The groove of a 14-3-3 domain-containing protein poses a mixed chemical problem. Lysine and arginine side chains cluster on one wall, while leucines and isoleucines line the other, so a binder meets charged and oily surfaces side by side. Here a 69-residue minibinder faces that problem. All structures and binding effects below are computed, and none is measured.

Target sequence: MDRSDLITKAKLAEQAERYDDMAQWMKKLTELGVELSNEERNLLSVAYKNVVGARRSAWRVLASIGTKSDDTESKQKMVKEYRVKVETELQDICNDVLKLLDDYLIEKSKTSDSQVFYLKMKGDYYRYLAEVAGEDKKKTIEDSQEAYQKAFETSKIDMQPTHPIRLGLALNFSVFYYEILGSPKKACELAKTAFDEAIADLDKLSEESYKDSTLIMQLLRDNLTLWTSDAASQEDGDADGQQEPENEN

Starting binder: MKLKYPKYTEEELDQIFKDFIEQERKAGYDYGEVPSDPDGLDTFPPEYQAALDQLYEYLKELKEQLKKQ

Co-folded model of the target and the binder:
Amino acid sequence: MDRSDLITKAKLAEQAERYDDMAQWMKKLTELGVELSNEERNLLSVAYKNVVGARRSAWRVLASIGTKSDDTESKQKMVKEYRVKVETELQDICNDVLKLLDDYLIEKSKTSDSQVFYLKMKGDYYRYLAEVAGEDKKKTIEDSQEAYQKAFETSKIDMQPTHPIRLGLALNFSVFYYEILGSPKKACELAKTAFDEAIADLDKLSEESYKDSTLIMQLLRDNLTLWTSDAASQEDGDADGQQEPENEN
Amino acid sequence: MKLKYPKYTEEELDQIFKDFIEQERKAGYDYGEVPSDPDGLDTFPPEYQAALDQLYEYLKELKEQLKKQ
């Protein structure tokens, strides 16, 4: 099956909302061992985003159900067994992606855009593993951070502050600090620095990318607002009334 | 605000992006995933496209205000 046929099938699977099939065809494409185009890279990412996203969502639901104290022991056991089944599927999916990244995608990558994209993706999928890891999550966290850090350093050298991939990396890396490392100060610092640098570079945006960058900049602001509200609620709930000033002045 | 014809109030704009984030969370993503749309942003609901244009104009105004500091 040639490259063109695999892409056609992946697009049909996406339209049919058959993301497991989509991911398998993009996996086969990746295993051909050639560098992916931007379109093919995005198809791979979309496929696995949906495949792993379904398991992350299911895992969170089952974890929430399992914390309820009024369940019988029999139900608590069934919920745990089902959560473990979903968790195993999630881990298998993440390991598939990480193997594709390590064996094919990162090594074959020739541009800074793709190198940063794949290293961010590596950080993301180790982060998903860390979300479901028990007490032995230290190595998984370290691997996530290492990948994000390499992507971050490369993006600051080779990409403008408004580049959508650089902004998306800063967003995900800040979430890693907040949710995985429990480091809200570092998370806010990273997100605020990325936003402020993008504001200063805003006139460099092109007609083809300004919407992507604008969305991600808003997501950075939304996280900062949420995270500073959480920090304030740990003290007594009011630092300085973070109201946006009137636009007139 | 320097925008001549804002389509949304600030509250409406905030709600549009909150709804977007909530849909991503329901799909199993945290705030760290930029949506991938194979057809691009032009297939997003009209309020997303107009909201992004309005937000972009607001960001340009914010940059100009910071320069006057």

Each trial alters the reference, the best design so far, which is initially the starting binder. Target residues are always labelled as such; all others belong to the binder.

Trial 1 makes M1H and F17S. M1 has no steady target contact, while F17, in the first helix, rests on target L215 and Q218. What is the effect on binding?

Result: Unfavourable; predicted binding suffers greatly. No reliable pose emerges, plausibly because a small, polar serine cannot cover the surface that the phenyl ring does.

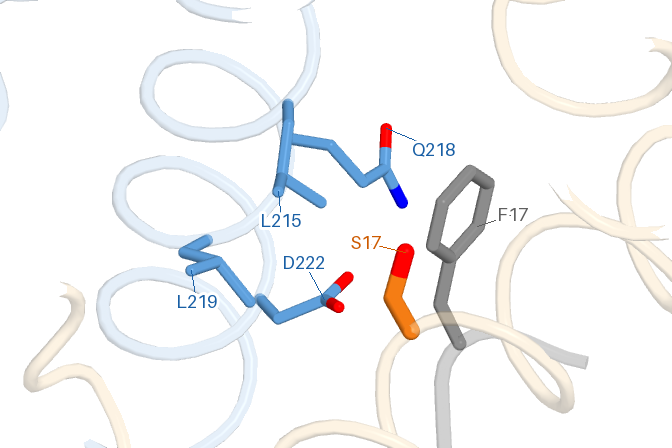
F17S beside target L215 and Q218, with the old side chain gray, the new one orange and target residues blue. Each close-up shows one of several predicted models, with close polar atoms joined by dashes; only those that persist from model to model count as bonds in the text.

Trial 2 combines I21L, Y31F and L59Q. First-helix I21 touches target L219, loop residue Y31 meets target N223 and L226, and second-helix L59 nestles against target F195, I199 and M217. Which binds more tightly, variant or reference?

Result: The reference, by a wide predicted margin. The variant cannot be placed with confidence. A polar amide in the oily patch at position 59 is a likely cause, though the subtler changes may contribute.

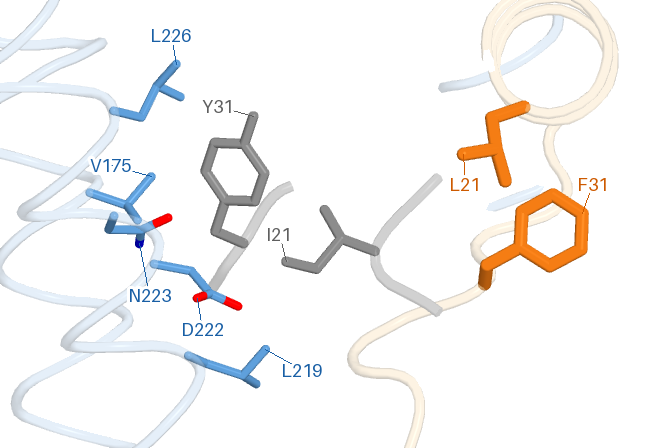
Y31F and I21L, overlaid on the reference pose, near target L219, N223 and L226.

Trial 3 pairs F17A with G32R. F17 lies against target L215 and Q218, and loop residue G32 grazes target L171. True or false: does this pair strengthen binding?

Result: False; modelled binding gets weaker. R32 reaches target L226 and forms a backbone hydrogen bond to target N223, but A17 only brushes target D222, and I21 leaves target L219. As with serine, losing the ring at position 17 probably sacrifices hydrophobic contact.

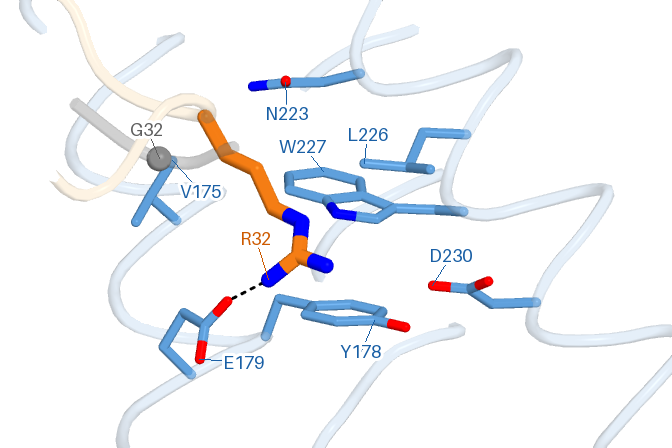
G32R, with the old binder overlaid on the new pose, near target N223 and L226.

Trial 4 makes the loop changes K2H, G28Y and Y29D. K2 has no steady partner, the G28 backbone hydrogen-bonds to target R56, and Y29 lies on target K49 and G53, bonding to that lysine's backbone. If the budget covers only improvements, does this variant qualify?

Result: It doesn't; predicted binding falls sharply. No dependable pose remains. Tyrosine may crowd position 28, while aspartate, despite the positive charges nearby, may be too short to replace Y29.

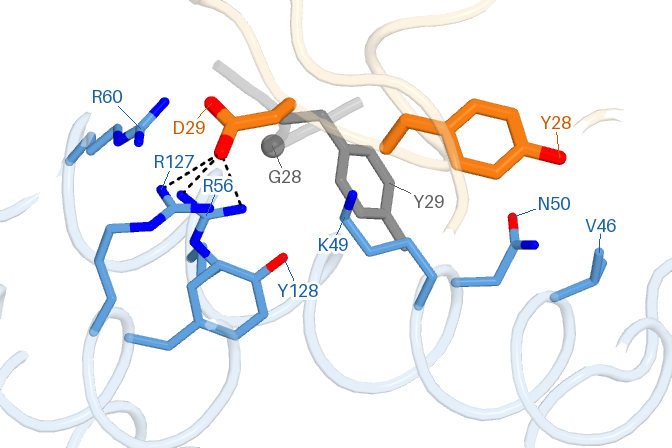
Y29D and G28Y near target K49, R56 and R60.

Trial 5 tries Y31L and G32V in the loop, where Y31 contacts target N223 and L226 and G32 skims target L171. Is the variant a weaker or stronger partner?

Result: Weaker, the prediction suggests. V32 settles against target L171, but L31 finds no steady contact, and K26 and Y29 lose hydrogen bonds to the target. The ring at position 31 may help hold the surrounding loop in place.

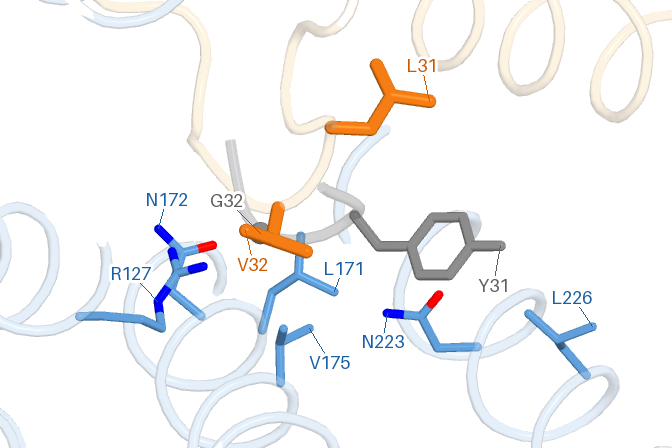
Y31L and G32V near target L171, N223 and L226.

Trial 6 introduces K26P and Y56I. The backbone of first-helix K26 hydrogen-bonds to target S57, and second-helix Y56 covers target L202, L205 and Y210. In which direction do these changes push binding?

Result: Steeply downward, as computed. The binder's placement becomes uncertain. Proline can distort a helix and isoleucine lacks tyrosine's reach, so either could be responsible.

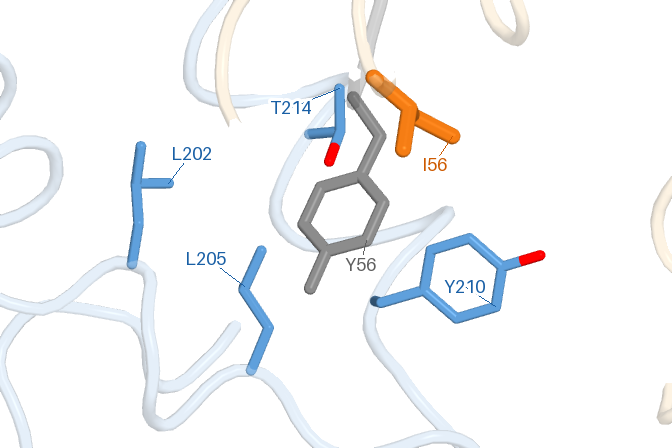
Y56I beside target L202, L205 and Y210.

Trial 7 puts Q49L and L59K in the second helix. Q49 hardly reaches target K211, while L59 sits among target F195, I199 and M217. How is binding affected?

Result: Very unfavourably, in the prediction. No convincing pose is found. Lysine here and glutamine earlier both suggest that this patch resists polar groups, although neither is tested alone.

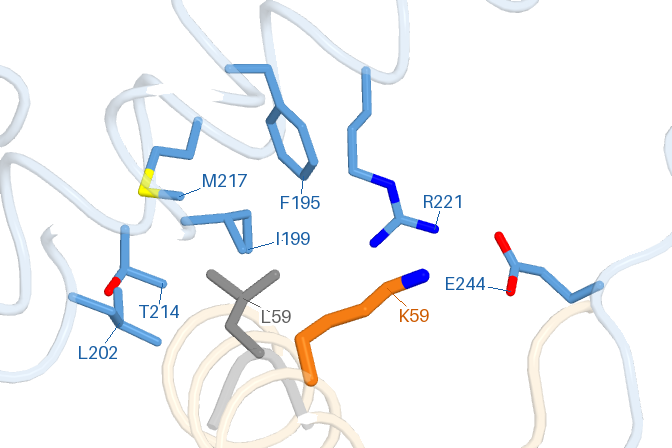
L59K, overlaid on the reference pose, near target F195, I199 and M217.

Trial 8 combines G28A, L52F and K60Q. The G28 backbone bonds to target R56; in the second helix, L52 touches target K211 and L215, and K60 touches target L202. Does the variant or the reference hold on more tightly?

Result: The reference is predicted to, by far. The variant has no trustworthy pose. Alanine may restrict a backbone shape that glycine permits, or phenylalanine may overfill the space at position 52.

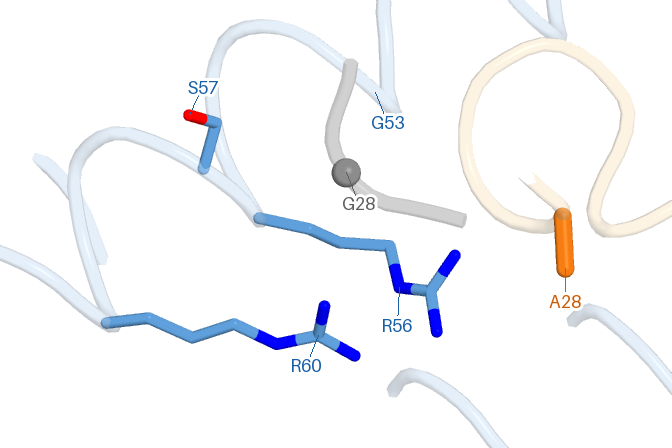
G28A, overlaid on the reference pose, near target G53, R56 and R60.

Trial 9 makes Y31K and L55M. Y31 leans on target N223 and L226, and second-helix L55 on target T214 and Q218. Is it true that binding strengthens?

Result: False; computed binding gets much weaker. The pose is too uncertain to read contacts from. Losing the ring at position 31 is again a suspect, though methionine's share is unknown.

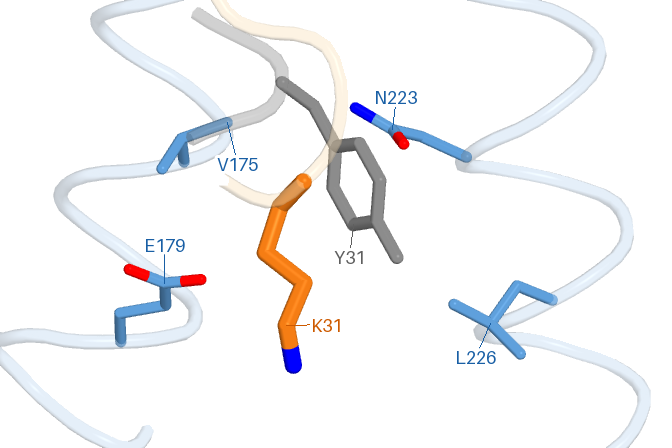
Y31K near target E179, N223 and L226.

Trial 10 pairs D39G with K63A. Loop residue D39 has no steady contact. Second-helix K63 touches target I199, hydrogen-bonds to the backbone of target A200 and forms a salt bridge with target D203. Does this variant earn a place in a budget reserved for improvements?

Result: It does; predicted binding goes up, and both changes enter the reference. G39 grazes target D212, and A63 rests on target L202. These contacts do not readily explain a gain, given the lost salt bridge. Removing a negative charge near target D212, or freeing the loop, might help.

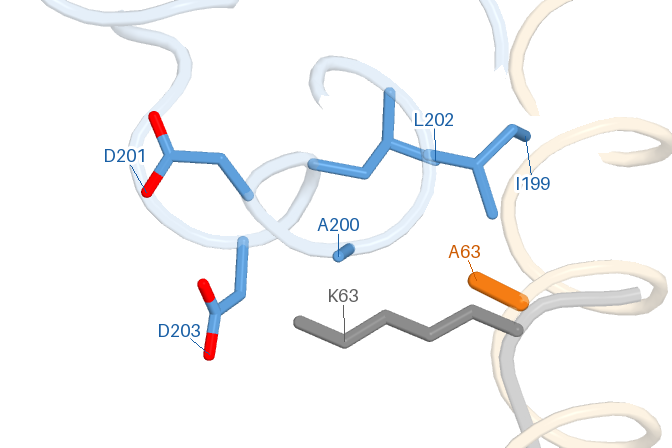
K63A near target I199, A200, L202 and D203.

Trial 11 tries F20Y and L55I. In the new reference, first-helix F20 touches target L215, and L55 meets target T214 and Q218. Is this a weaker or stronger partner?

Result: Stronger, as modelled, so both changes carry forward. Y20 spans target L215 and L219, and I55 keeps leucine's partners, although I21 loses contact with target D222. Both changes preserve side-chain character and may refine the fit, but their contributions cannot be separated.

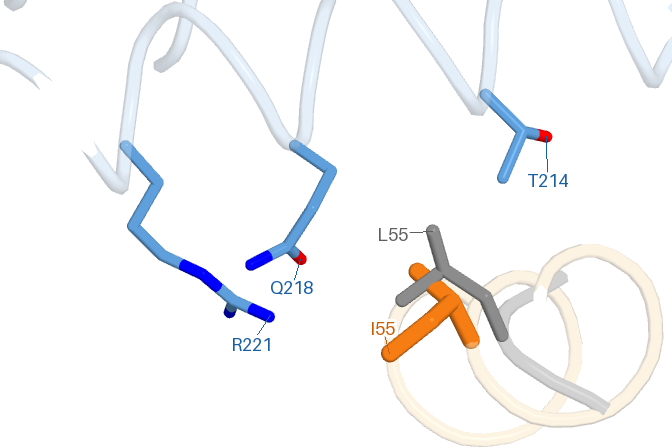
L55I beside target T214, Q218 and R221.

Trial 12 introduces S36E and I55N. Loop residue S36 touches target F117, and I55 lies against target T214 and Q218. Which way does binding move?

Result: Downward, in the prediction. E36 still touches target F117 but brings its negative charge close to target D124. N55 trades nonpolar contact for a hydrogen bond to the backbone of target T214. Charge repulsion and lost packing are both plausible costs.

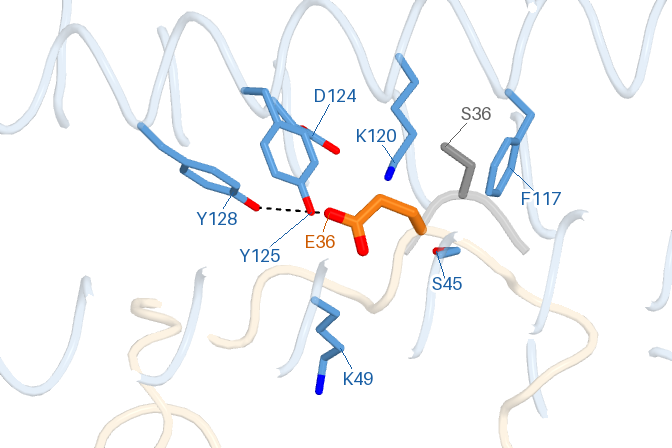
S36E near target F117, K120 and D124.

Trial 13 makes G28A and V34G. The G28 backbone bonds to target R56 and R60. Loop residue V34 contacts target G168, L171 and I216, and its backbone bonds to target N172. What is the effect on binding?

Result: Unfavourable; modelled binding suffers. The pose shifts, A28 merely brushes target K49 and R56, and G34 keeps only its backbone bond. New loop contacts form, but E24 loses its salt bridge to target K49. The loop may need both glycine's freedom at position 28 and valine's bulk at position 34.

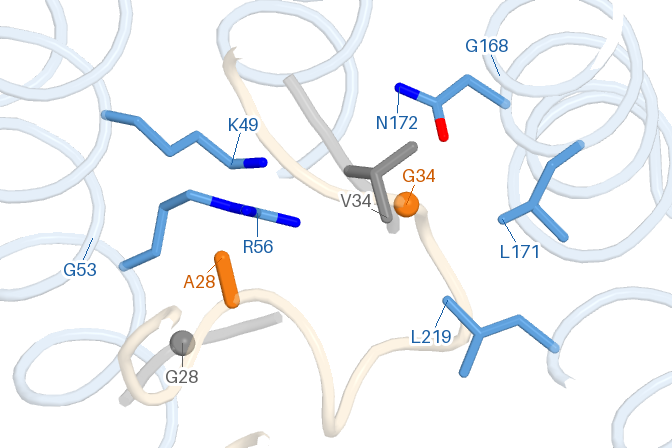
V34G and G28A near target R56, L171 and N172.

Trial 14 combines V34S and L41M. V34 sits against target G168, L171 and I216, and loop residue L41 against target K211 and D212. Which binds more tightly, variant or reference?

Result: The reference does, as computed. S34 keeps target G168 and the backbone bond to target N172 but loses both oily partners. M41 adds target L215, while Y31 leaves target W227. As with glycine, the missing nonpolar bulk at position 34 is a likely cost.

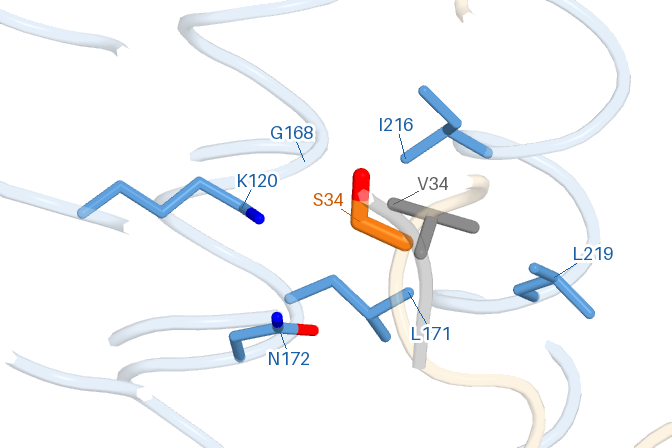
V34S near target G168, L171 and I216.

Trial 15 pairs Y29E with P38K. Y29 lies along target K49, G53 and R56 and bonds to that lysine's backbone, while loop residue P38 has no steady partner. True or false: does binding improve?

Result: False; predicted binding gets far weaker. E29 retains only target K49, and K38 scarcely reaches target E14. The pose shifts, breaking the E24 salt bridge and bringing D30 near the like charge of target D124. Echoing Y29D, an acid seems a poor substitute for this ring.

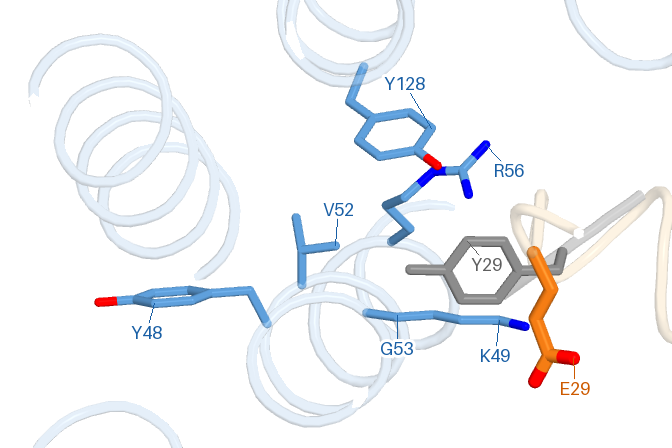
Y29E near target K49, G53 and R56.

Trial 16 makes the loop changes P38F, L41I and T43K. Neither P38 nor T43 has a steady contact, and L41 touches target K211 and D212. With funds only for tighter binders, does this variant qualify?

Result: It qualifies; predicted binding rises, and all three changes are kept. F38 lies against target D212 and I216, while V34 gives up that isoleucine. I41 keeps leucine's partners, and K43 has none. The new aromatic contact is an appealing explanation, but no variant isolates it.

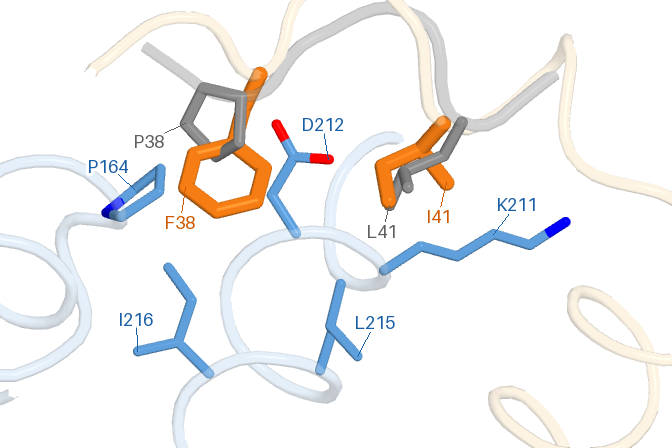
P38F and L41I near target K211, D212 and I216.

The best design overall carries F20Y, P38F, D39G, L41I, T43K, L55I and K63A. It is predicted to bind far better than the start, with a confidently modelled interface.

Final binder: MKLKYPKYTEEELDQIFKDYIEQERKAGYDYGEVPSDFGGIDKFPPEYQAALDQIYEYLKELAEQLKKQ

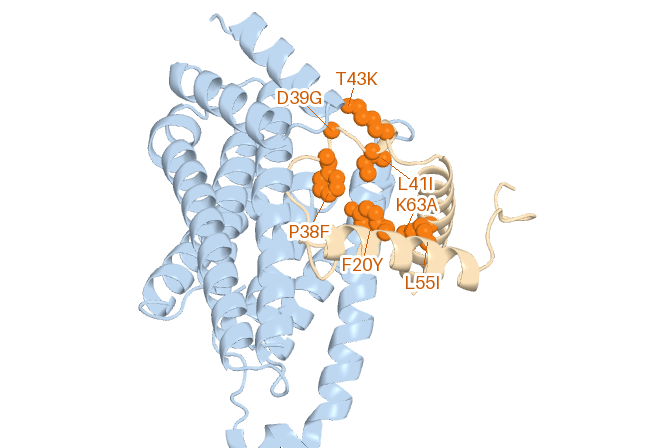
The final complex, with the target pale blue, the binder pale orange and side chains that differ from the start as orange spheres.

What does this target want from a binder? Because the changes come in groups, lessons about single positions are inferences. On the oily surfaces, the predictions favor aromatic rings at positions 17 and 20 against target L215, and at 56 against target L202 and Y210. They favor aliphatic side chains at 55 beside target T214, and at 59 among target F195, I199 and M217.

In the loop, they favor glycine at 28, its backbone bonded to target R56 and R60, and tyrosines at 29 and 31, against target K49 and L226 respectively. Valine suits position 34 beside target L171, and a ring at 38 may usefully cover target I216. The acids E24, D30 and E33 pair with the basic wall in the final model, though no trial changes them.

The predictions argue against shrinking F17 or V34, enlarging G28, replacing the loop tyrosines with non-aromatic residues, putting polar side chains at 55 or 59, and placing an acid next to target D124.